The surface covered here is a sheet of strands with two exposed tryptophans near its middle, arginines and glutamates scattered around them, and a small, polar loop at one edge. It belongs to a DUF5655 domain-containing protein from Methanomassiliicoccales, and the binder is an antibody Fv with a heavy and a light chain. Nobody has measured binding here: structures and outcomes alike are computed by a structure prediction model.

Target: MITAKDLFAGDELAGRTFRALMDKVRSIYPDTDFEVVRELVVFSTIDRPFLWVWAPARGNTTYGDCPLVISFGLCYKVPPCRYTRIVQSSDDRWIYHIGIPGPDGICDTLLTMISKAYEDKSEDCD

Starting binder, heavy then light: VH: QVQLQQSGAELMKPGASVKISCKSTGYIYNDQLFEWIKQRPGHGLEWIGEILFFDGKTNYNEKFKGKATFTADTSSNTAYMQLSSLTFEDSAVYYCARAERYPPPLPLDYWGQGTSVTVSS VL: DIVMTQSPSSLSASLGGRVTITCKASQDIKGYLGWYQHRPGKGPRLLIHYGSTLQPGIPSRFSGGGSGRDYSFNISNLEPEDIATYYCLQLYGLNTFGGGTKLEIK

Predicted structure:
Amino acid sequence: MITAKDLFAGDELAGRTFRALMDKVRSIYPDTDFEVVRELVVFSTIDRPFLWVWAPARGNTTYGDCPLVISFGLCYKVPPCRYTRIVQSSDDRWIYHIGIPGPDGICDTLLTMISKAYEDKSEDCD
Amino acid sequence: QVQLQQSGAELMKPGASVKISCKSTGYIYNDQLFEWIKQRPGHGLEWIGEILFFDGKTNYNEKFKGKATFTADTSSNTAYMQLSSLTFEDSAVYYCARAERYPPPLPLDYWGQGTSVTVSS
Amino acid sequence: DIVMTQSPSSLSASLGGRVTITCKASQDIKGYLGWYQHRPGKGPRLLIHYGSTLQPGIPSRFSGGGSGRDYSFNISNLEPEDIATYYCLQLYGLNTFGGGTKLEIK
Repeated sequence: MITAKDLFAGDELAGRTFRALMDKVRSIYPDTDFEVVRELVVFSTIDRPFLWVWAPARGNTTYGDCPLVISFGLCYKVPPCRYTRIVQSSDDRWIYHIGIPGPDGICDTLLTMISKAYEDKSEDCD
Repeated sequence: QVQLQQSGAELMKPGASVKISCKSTGYIYNDQLFEWIKQRPGHGLEWIGEILFFDGKTNYNEKFKGKATFTADTSSNTAYMQLSSLTFEDSAVYYCARAERYPPPLPLDYWGQGTSVTVSS
Repeated sequence: DIVMTQSPSSLSASLGGRVTITCKASQDIKGYLGWYQHRPGKGPRLLIHYGSTLQPGIPSRFSGGGSGRDYSFNISNLEPEDIATYYCLQLYGLNTFGGGTKLEIK
């Protein structure tokens, strides 16, 4: 079993960015747990996963030099911003992939989107 | 929208090697995987492995280590699978498929048409 | 290492009817499961991802459910184009297909 420490070993910026993200998410949602699955950090509530964190492949132009990418699903589509890829996963659900440039890149707008992903009761949107 | 175009059918002799291509017609994002699947006549689908297109990282089903080798050519949007030391058991239809690396997973959301490999003496 | 046991291996049903196919995983796969349709002469097609989410454009007469180790797939109001072999695929570990279910319509 690979730990989050093992996953980001040798990339100090990724490690600091992940720690900042984890601290902010847990300060809002203290019941959040996480595990590593297929080189992917999965944040879950008691009921289900809501936030995925990973390191982008080298040579990735979509996310620039961002050390981490976060992924989550929303029931609505918003205009993309820098370092964002949006993929429609069903008729009414969209997956966001957003590059995080460093510990300071975890802004209130991003946290609001994560909160919406956390509060979603199911994959199906109403 | 996205299409995966595989190379044509191959008739091969035992002991030979064959290389199957899988070309994407659309843009390939850095976080996309190409998956390879085998289906022998009268059998189900069997996962061979995957390649992360742009960094070349691979994962193989243990059963196919030493049999299958994956590569990718980023300039032509083409993934390849080579099968070595062909036997009659390698006679099958081989599929490539695209997957999103990261979730919520959209695994194998687009498939190629298949490539038939027939190994006969 | 994750074994997917798919049942039944084949079934036959009437037009307009309903069928259920199941997959059981050898361990908890956290909903990381897709359902695929493989019609004769065509490449496989993803119908349902993440256990229960329909792909864009897939009719609602296809459905999926379950959690943990136990997953189910249903087709209601069967149509002639539903003649196919259906597979589950787990993606929690290295990918593993179920054995498949061949559907025939009388």

Numbering runs sequentially along each chain shown. In the starting model, heavy Pro103 and Pro104 in CDR-H3 lie against target Trp52, and heavy Tyr102 against target Trp54. Around them, heavy Glu50 pairs with target Arg38, heavy Asp31 and Glu100 with target Arg85, and light Lys30 with target Glu35. Light Tyr32 rests on target Val37 and hydrogen-bonds to target Trp52. This design is the first parent.

Variant 1: heavy 52, 55 and 104

Tighter or looser binding after heavy Leu52 to Val and Asp55 to Asn in CDR-H2, with heavy Pro104 to Phe in CDR-H3?

Neither, really; the predicted binding is about the same, and the parent stays. Leu52 only grazed target Ala57, and Val52 loses even that. Asn55 touches Ala57 more lightly than Asp55 did. Phe104 gives up most of Pro104's contact with target Trp52 and Ile95. Light Pro56 gains contact with target Gln88, and light Gly93 a backbone hydrogen bond to Arg38, which may offset the losses.

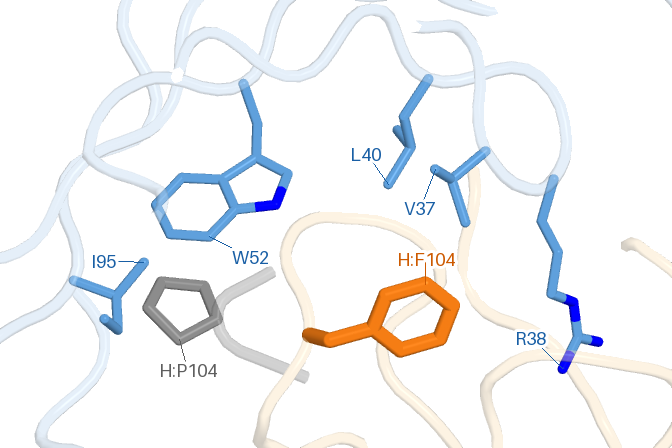
Heavy Pro104 to Phe, with the old side chain gray, the new one orange and target residues, including Trp52 and Ile95, blue. These views use one predicted model apiece and draw its polar contacts as dashes; the text goes by what most predictions agree on, which may be fewer bonds.

Variant 2: heavy 53, 102 and 103

In what direction, if any, would heavy Phe53 to Pro in CDR-H2, with Tyr102 to Gly and Pro103 to Ser in CDR-H3, move binding to the target?

Upward, and by a large predicted margin; all three mutations carry into the new parent. Position 53 has no steady contact before or after. Gly102 merely brushes target Trp54, where Tyr102 lay against it, and Ser103 keeps Trp52 but leaves Leu40. Heavy Arg101 loses its salt bridge with target Glu39. In CDR-H1, however, heavy Tyr27 now meets target Arg85, and heavy Tyr29 hydrogen-bonds to target Tyr63. Smaller CDR-H3 side chains may allow this, but the three mutations can't be separated.

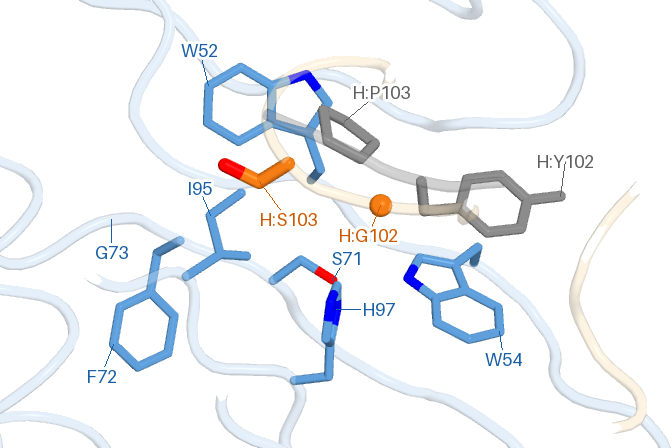
Heavy Tyr102 to Gly and Pro103 to Ser, near target Trp52 and Trp54.

Variant 3: heavy 31 and light 32

Would you expect heavy Asp31 to Asn in CDR-H1 and light Tyr32 to Arg in CDR-L1 to help this binder engage the target?

No, they should hinder engagement badly, by the prediction, and the parent stays. Asp31 contacts target Trp54 and Pro56 and hydrogen-bonds to Asn60 and the backbone of Ala57. Light Tyr32 covers target Val37 and hydrogen-bonds to Trp52. The variant has no reliable modelled placement, so its new contacts can't be read. Arginine lacks tyrosine's aromatic ring, a possible part of the loss.

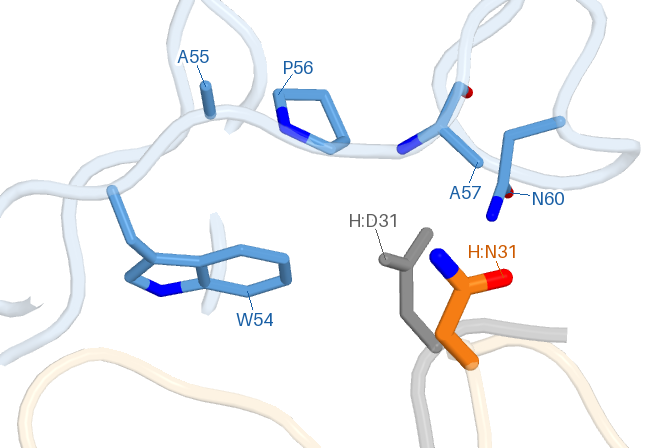
Heavy Asp31 to Asn, with the variant laid onto the earlier design's pose, near target Trp54, Ala57 and Asn60.

Variant 4: heavy 102 and light 32 and 54

Is the variant with heavy Gly102 to Arg in CDR-H3, light Tyr32 to Phe in CDR-L1 and light Leu54 to Val in CDR-L2 worse at binding the target than the parent?

Yes, it is predicted to be far worse, and the parent stays. Gly102 sits lightly among target Leu40, Trp54, Ser71 and His97. Light Leu54 only grazes Ser89 and Ser90. Phe32 keeps an aromatic ring but has no hydroxyl, so it can't replace every interaction open to Tyr32. Again the placement is unreliable, and the contacts don't say which mutation does the harm.

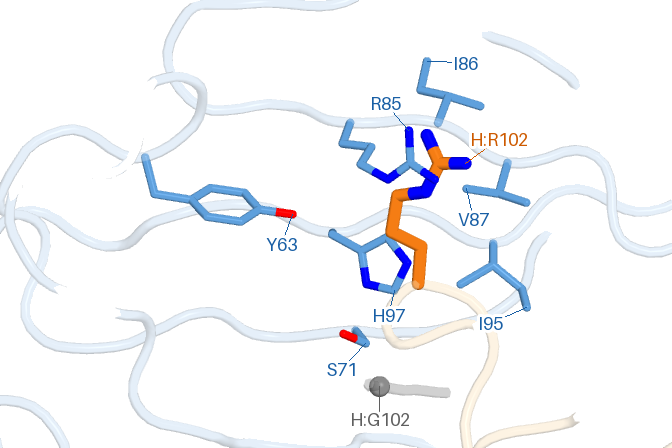
Heavy Gly102 to Arg, with the variant laid onto the earlier design's pose, near target Ser71, Arg85 and His97.

Variant 5: heavy 29 and 103 and light 50

Tighter or looser binding after heavy Tyr29 to Leu in CDR-H1, heavy Ser103 to Thr in CDR-H3 and light Tyr50 to Arg in CDR-L2?

Looser, the model predicts, and the parent stays. Leu29 still rests on target Arg85 but loses Tyr63, probably in part because leucine has no hydroxyl to hydrogen-bond. Thr103 exchanges Ser103's contact with Trp52 for glancing ones with Ser71, Ile95 and His97. Light Arg50 leaves target Pro49 and pairs with Glu123, though it also sits near the like charge of Arg93.

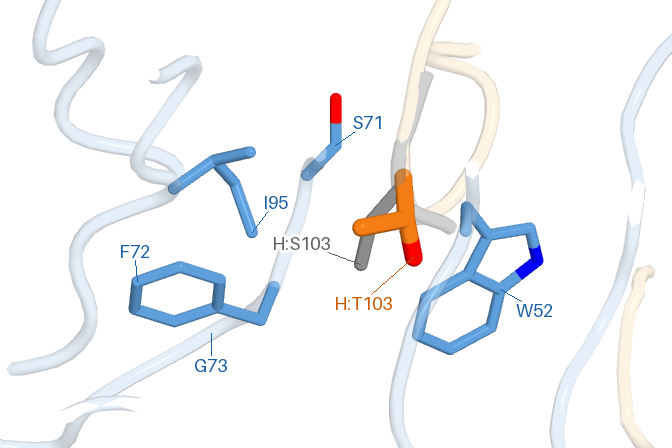
Heavy Ser103 to Thr, near target Trp52, Phe72 and Ile95.

Variant 6: heavy 102 and 103 and light 91

In what direction, if any, would heavy Gly102 to Phe and Ser103 to Ile in CDR-H3, with light Leu91 to Tyr in CDR-L3, move binding to the target?

Downward, and far, in the prediction; the parent stays. Phe102 gains firm contact with target Leu40 and Trp54, and heavy Arg101 regains its salt bridge with Glu39. Ile103 holds Trp52 only through a backbone hydrogen bond, while light Tyr91 still just grazes Arg38. Meanwhile heavy Tyr27 loses Arg85 and heavy Tyr29 loses its hydrogen bond to Tyr63. The added bulk in CDR-H3 may cost these CDR-H1 contacts.

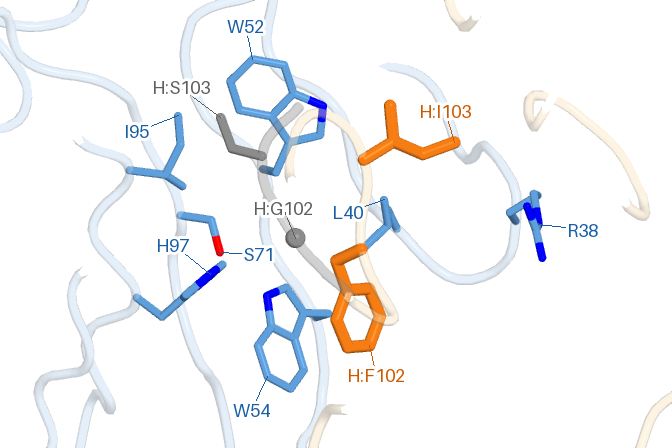
Heavy Gly102 to Phe and Ser103 to Ile, near target Leu40, Trp52 and Trp54.

Variant 7: heavy 29 and light 49

Would you expect heavy Tyr29 to Gly in CDR-H1 and light His49 to Arg in the framework to help this binder engage the target?

No, they should hinder it strongly, according to the model, and the parent stays. Gly29 has no side chain to reach target Tyr63 or Arg85, a likely contributor to the loss. Light Arg49 hydrogen-bonds to target Ser89, where His49 rested against it. Hydrogen bonds from heavy Tyr27 to Arg85 and heavy Asn30 to Asn60 also vanish.

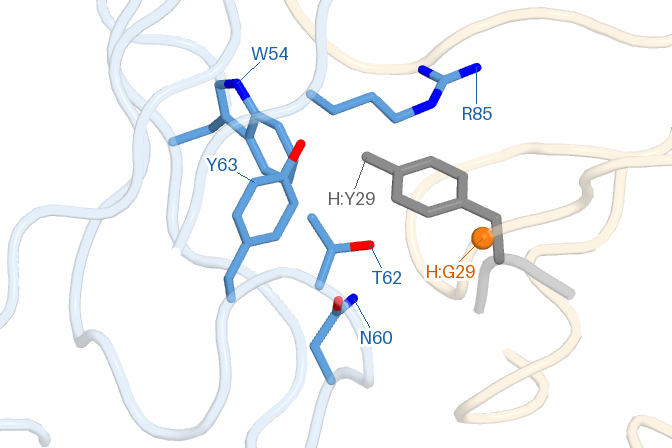
Heavy Tyr29 to Gly, near target Tyr63 and Arg85.

Variant 8: heavy 57 and 103 and light 32

Is the variant with heavy Lys57 to Ala in CDR-H2, heavy Ser103 to Thr in CDR-H3 and light Tyr32 to Ala in CDR-L1 worse at binding the target than the parent?

Yes, far worse as modelled, and the parent stays. In the parent, Lys57 forms a salt bridge with target Glu39, Ser103 lies against Trp52, and light Tyr32 contacts both Val37 and Trp52. Alanine has neither lysine's charge nor tyrosine's ring, which plausibly hurts. The variant's own placement is too uncertain to show more.

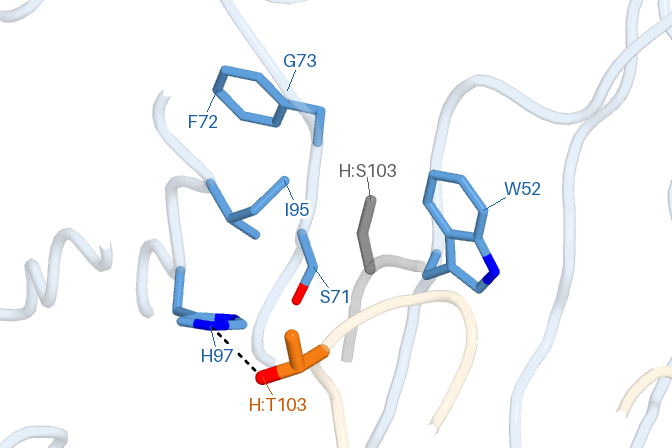
Heavy Ser103 to Thr, near target Trp52, Ser71 and His97.

Variant 9: heavy 57 and light 92

Tighter or looser binding after heavy Lys57 to Ser in CDR-H2 and light Tyr92 to Leu in CDR-L3?

Looser, by prediction, and the parent stays. Ser57 loses the salt bridge with target Glu39, as expected of an uncharged side chain. Light Leu92 still covers target Val37 but drops Tyr92's hydrogen bond to Glu35. Light Tyr32 also loses its hydrogen bond to Trp52. The two mutations share the blame.

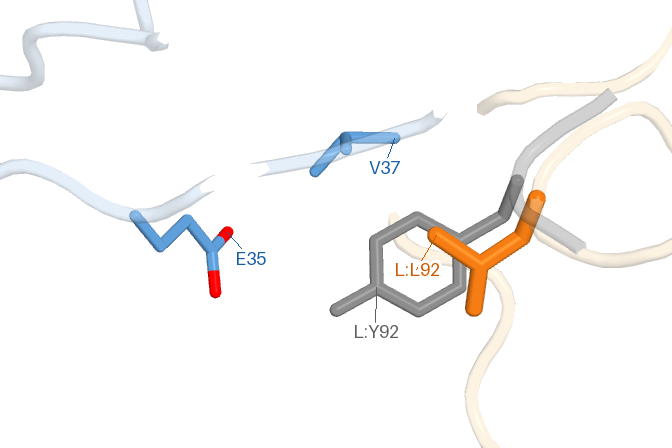
Light Tyr92 to Leu, near target Glu35 and Val37.

Variant 10: heavy 28 and 54

In what direction, if any, would heavy Ile28 to Thr in CDR-H1 and Phe54 to Ala in CDR-H2 move binding to the target?

Upward, plainly, in the model's estimate; both mutations carry into the new parent. Thr28 now grazes target Thr61, where Ile28 had no steady contact. Ala54 brushes Ala57, Gly59 and Asn60, replacing Phe54's firmer contact with Ala57. Nearby, heavy Asn30 trades its bond to Asn60 for hydrogen bonds to the backbone of Gly59 and Thr61, and heavy Tyr29 reaches Thr62. The smaller alanine may make room for this, though Thr28 could contribute too.

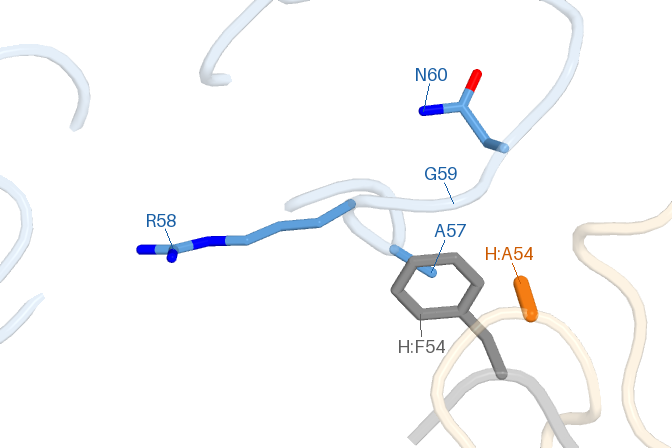
Heavy Phe54 to Ala, near target Ala57, Gly59 and Asn60.

Variant 11: heavy 32 and 106 and light 55

Would you expect heavy Gln32 to Leu in CDR-H1, heavy Leu106 to Arg in CDR-H3 and light Gln55 to Phe in CDR-L2 to help this binder engage the target?

No, engagement seems unaffected in the prediction, and the parent stays. Position 32 makes no steady contact either way, and light Phe55 grazes Ser89 much as Gln55 did. Arg106 leaves target Val87, Ser89 and Ile95 to pair with Glu39, but sits close to the like charge of Arg38. That attraction and repulsion may partly cancel.

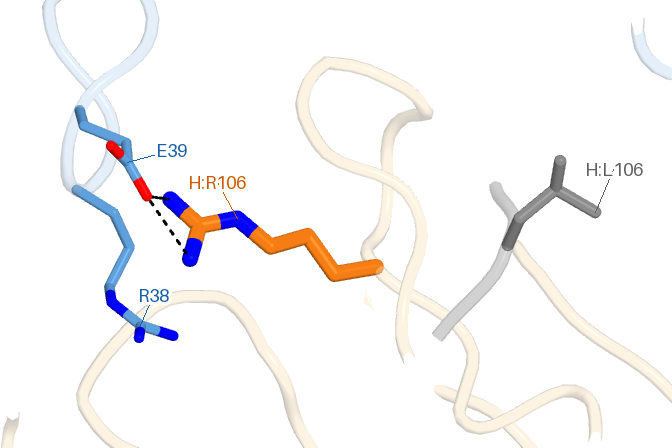
Heavy Leu106 to Arg, with the old binder laid onto the new pose, near target Arg38 and Glu39.

Variant 12: heavy 33 and 106

Is the variant with heavy Leu33 to Tyr in CDR-H1 and Leu106 to Arg in CDR-H3 worse at binding the target than the parent?

No, it is predicted to be equivalent, and the parent stays. Leu33 had no steady contact, whereas Tyr33 lies against target Glu39 and hydrogen-bonds to it, using polarity that leucine lacks. Arg106 again exchanges Val87, Ser89 and Ile95 for a salt bridge with Glu39 beside Arg38. Light Leu91 loses its backbone hydrogen bond to Arg38. Any gain from Tyr33 could be masked by these changes.

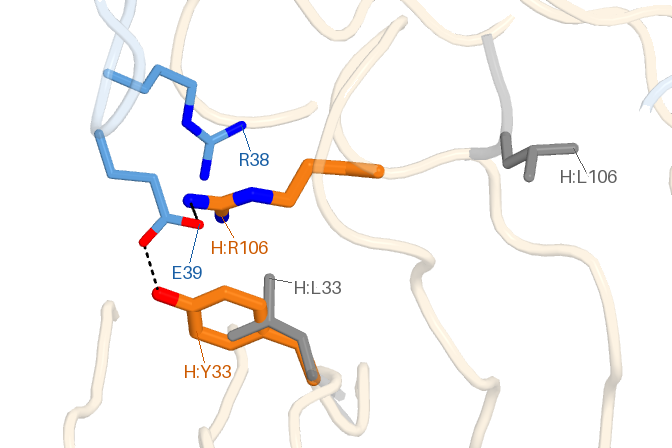
Heavy Leu106 to Arg and Leu33 to Tyr, with the old binder laid onto the new pose, near target Arg38 and Glu39.

Variant 13: heavy 57 and light 56

Tighter or looser binding after heavy Lys57 to Tyr in CDR-H2 and light Pro56 to Asp in CDR-L2?

Much looser, as predicted, and the parent stays. Tyr57 only grazes target Arg38 and Glu39, lacking the positive charge that let Lys57 pair with Glu39. Light Asp56 loses all of Pro56's contact with Gln88, Ser89 and Ser90. Heavy Asn30 also loses its hydrogen bonds to the backbone of Gly59 and Thr61. Which mutation matters more stays open.

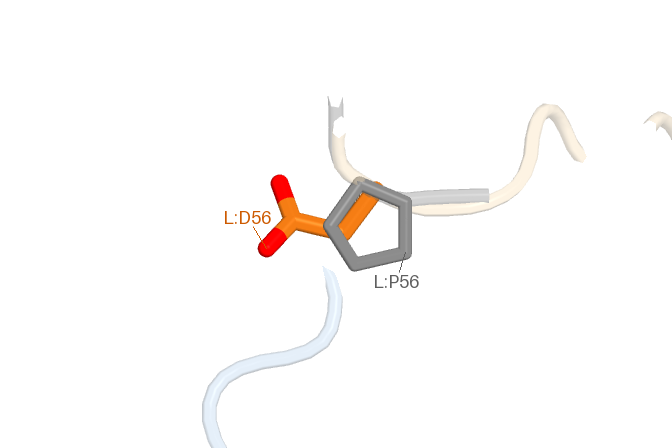
Light Pro56 to Asp, with the old binder laid onto the new pose and no target residue close enough to be drawn.

Variant 14: heavy 27 and 101 and light 56

In what direction, if any, would heavy Tyr27 to Phe in CDR-H1, heavy Arg101 to Val in CDR-H3 and light Pro56 to His in CDR-L2 move binding to the target?

Downward, with a large predicted loss, and the parent stays. Phe27 loses a slight contact with target Arg85. Val101 still lies against Trp54 but can't make Arg101's side-chain hydrogen bond to the backbone of Ala55, which may contribute. Light His56 keeps Ser90 but not Gln88 or Ser89. Heavy Tyr29 also loses its contact with Tyr63.

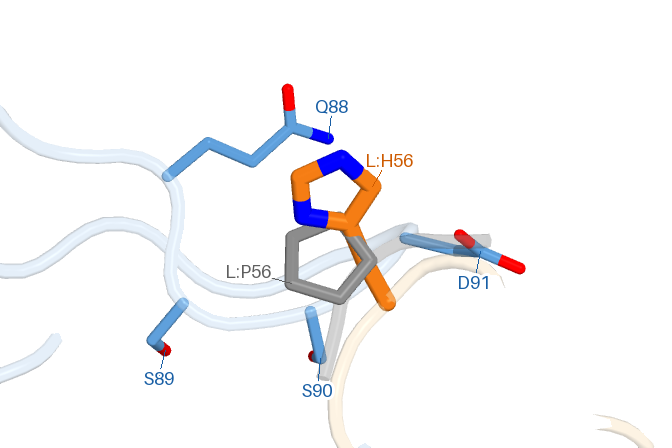
Light Pro56 to His, near target Gln88, Ser89 and Ser90.

Variant 15: heavy 33 and light 55 and 56

Would you expect heavy Leu33 to Tyr in CDR-H1, with light Gln55 to Phe and Pro56 to Lys in CDR-L2, to help this binder engage the target?

Yes, they should help, by a plain predicted margin; all three mutations carry into the new parent. Tyr33 again contacts and hydrogen-bonds to target Glu39. Light Phe55 merely grazes Ser89 and Ser90, as Gln55 did. Light Lys56 keeps Gln88 and Ser90 and adds a backbone-to-backbone hydrogen bond with Ser89. The new polar contacts at 33 and 56 are a plausible source of the gain, but it can't be divided among the mutations.

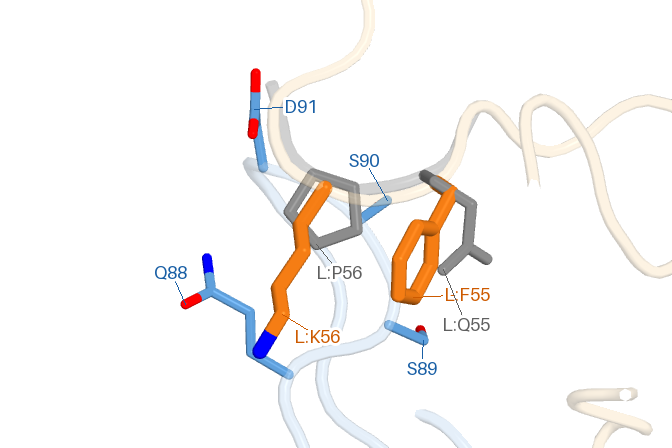
Light Pro56 to Lys and Gln55 to Phe, near target Gln88, Ser89 and Ser90.

Variant 16: heavy 33, 55 and 102

Is the variant with heavy Tyr33 to Trp in CDR-H1, Asp55 to Trp in CDR-H2 and Gly102 to Glu in CDR-H3 worse at binding the target than the parent?

Yes, far worse in the prediction, and the parent stays. Glu102 looks attractive alone: it pairs with target Arg85, hydrogen-bonds to Tyr63 and lies against Trp54 and His97. Yet the whole binder shifts. Trp33 keeps contact with Glu39 but loses the hydrogen bond, Trp55 moves from Ala57 to Ala55, and heavy Tyr29 loses Tyr63. The larger side chains may force the shift, but the contacts alone don't explain so large a loss.

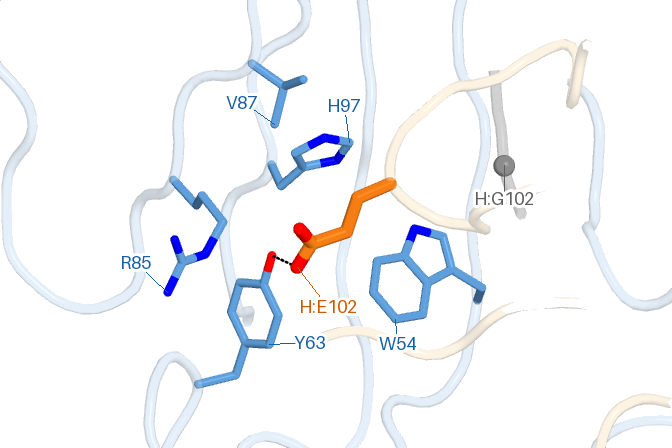
Heavy Gly102 to Glu, with the old binder laid onto the new pose, near target Tyr63, Arg85 and His97.

What the target wants

The best design overall is the parent that came out of variant 15, predicted to bind far better than the start.

Final binder, heavy then light: VH: QVQLQQSGAELMKPGASVKISCKSTGYTYNDQYFEWIKQRPGHGLEWIGEILPADGKTNYNEKFKGKATFTADTSSNTAYMQLSSLTFEDSAVYYCARAERGSPPLPLDYWGQGTSVTVSS VL: DIVMTQSPSSLSASLGGRVTITCKASQDIKGYLGWYQHRPGKGPRLLIHYGSTLFKGIPSRFSGGGSGRDYSFNISNLEPEDIATYYCLQLYGLNTFGGGTKLEIK

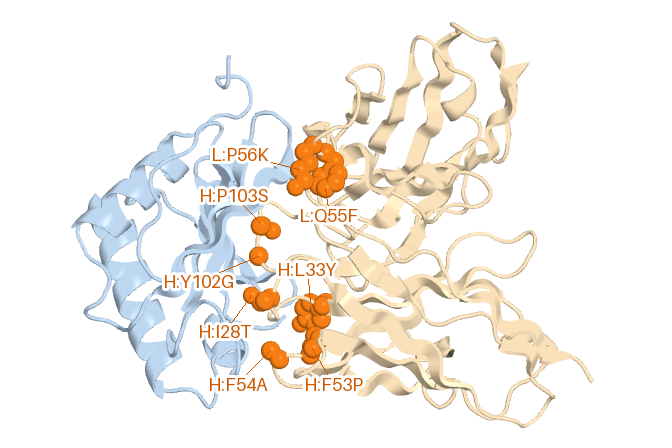
The whole final complex, target pale blue and binder pale orange, with side chains that differ from the start as orange spheres.

The predictions favor a compact CDR-H3 over the target's tryptophans. Glycine at heavy 102 outlasts arginine, phenylalanine and glutamate, and serine at 103 outlasts threonine and isoleucine, though always with other mutations present. In CDR-H1, they favor tyrosine at 29 to reach Tyr63 and Arg85, with Asn30 and Asp31 bonding to the polar loop. Tyrosine at 33 suits Glu39, but its separate effect is unproven.

Charge should match its partner. Heavy Glu50 faces Arg38, Glu100 faces Arg85, and light Lys30 faces Glu35. Heavy Lys57 faces Glu39, and alanine, serine and tyrosine there all accompany losses.

On the light chain, tyrosine at 32 is the safest choice for Val37 and Trp52: arginine, phenylalanine and alanine each appear in much weaker variants. At light 56, lysine appears in a gain, aspartate and histidine in large losses.

Avoid bulk at heavy 102 and 103, and don't judge a mutation by its new contacts alone: Phe102 and Glu102 both gain some in variants predicted to be far worse. Because mutations came in groups, these remain leanings, not proofs.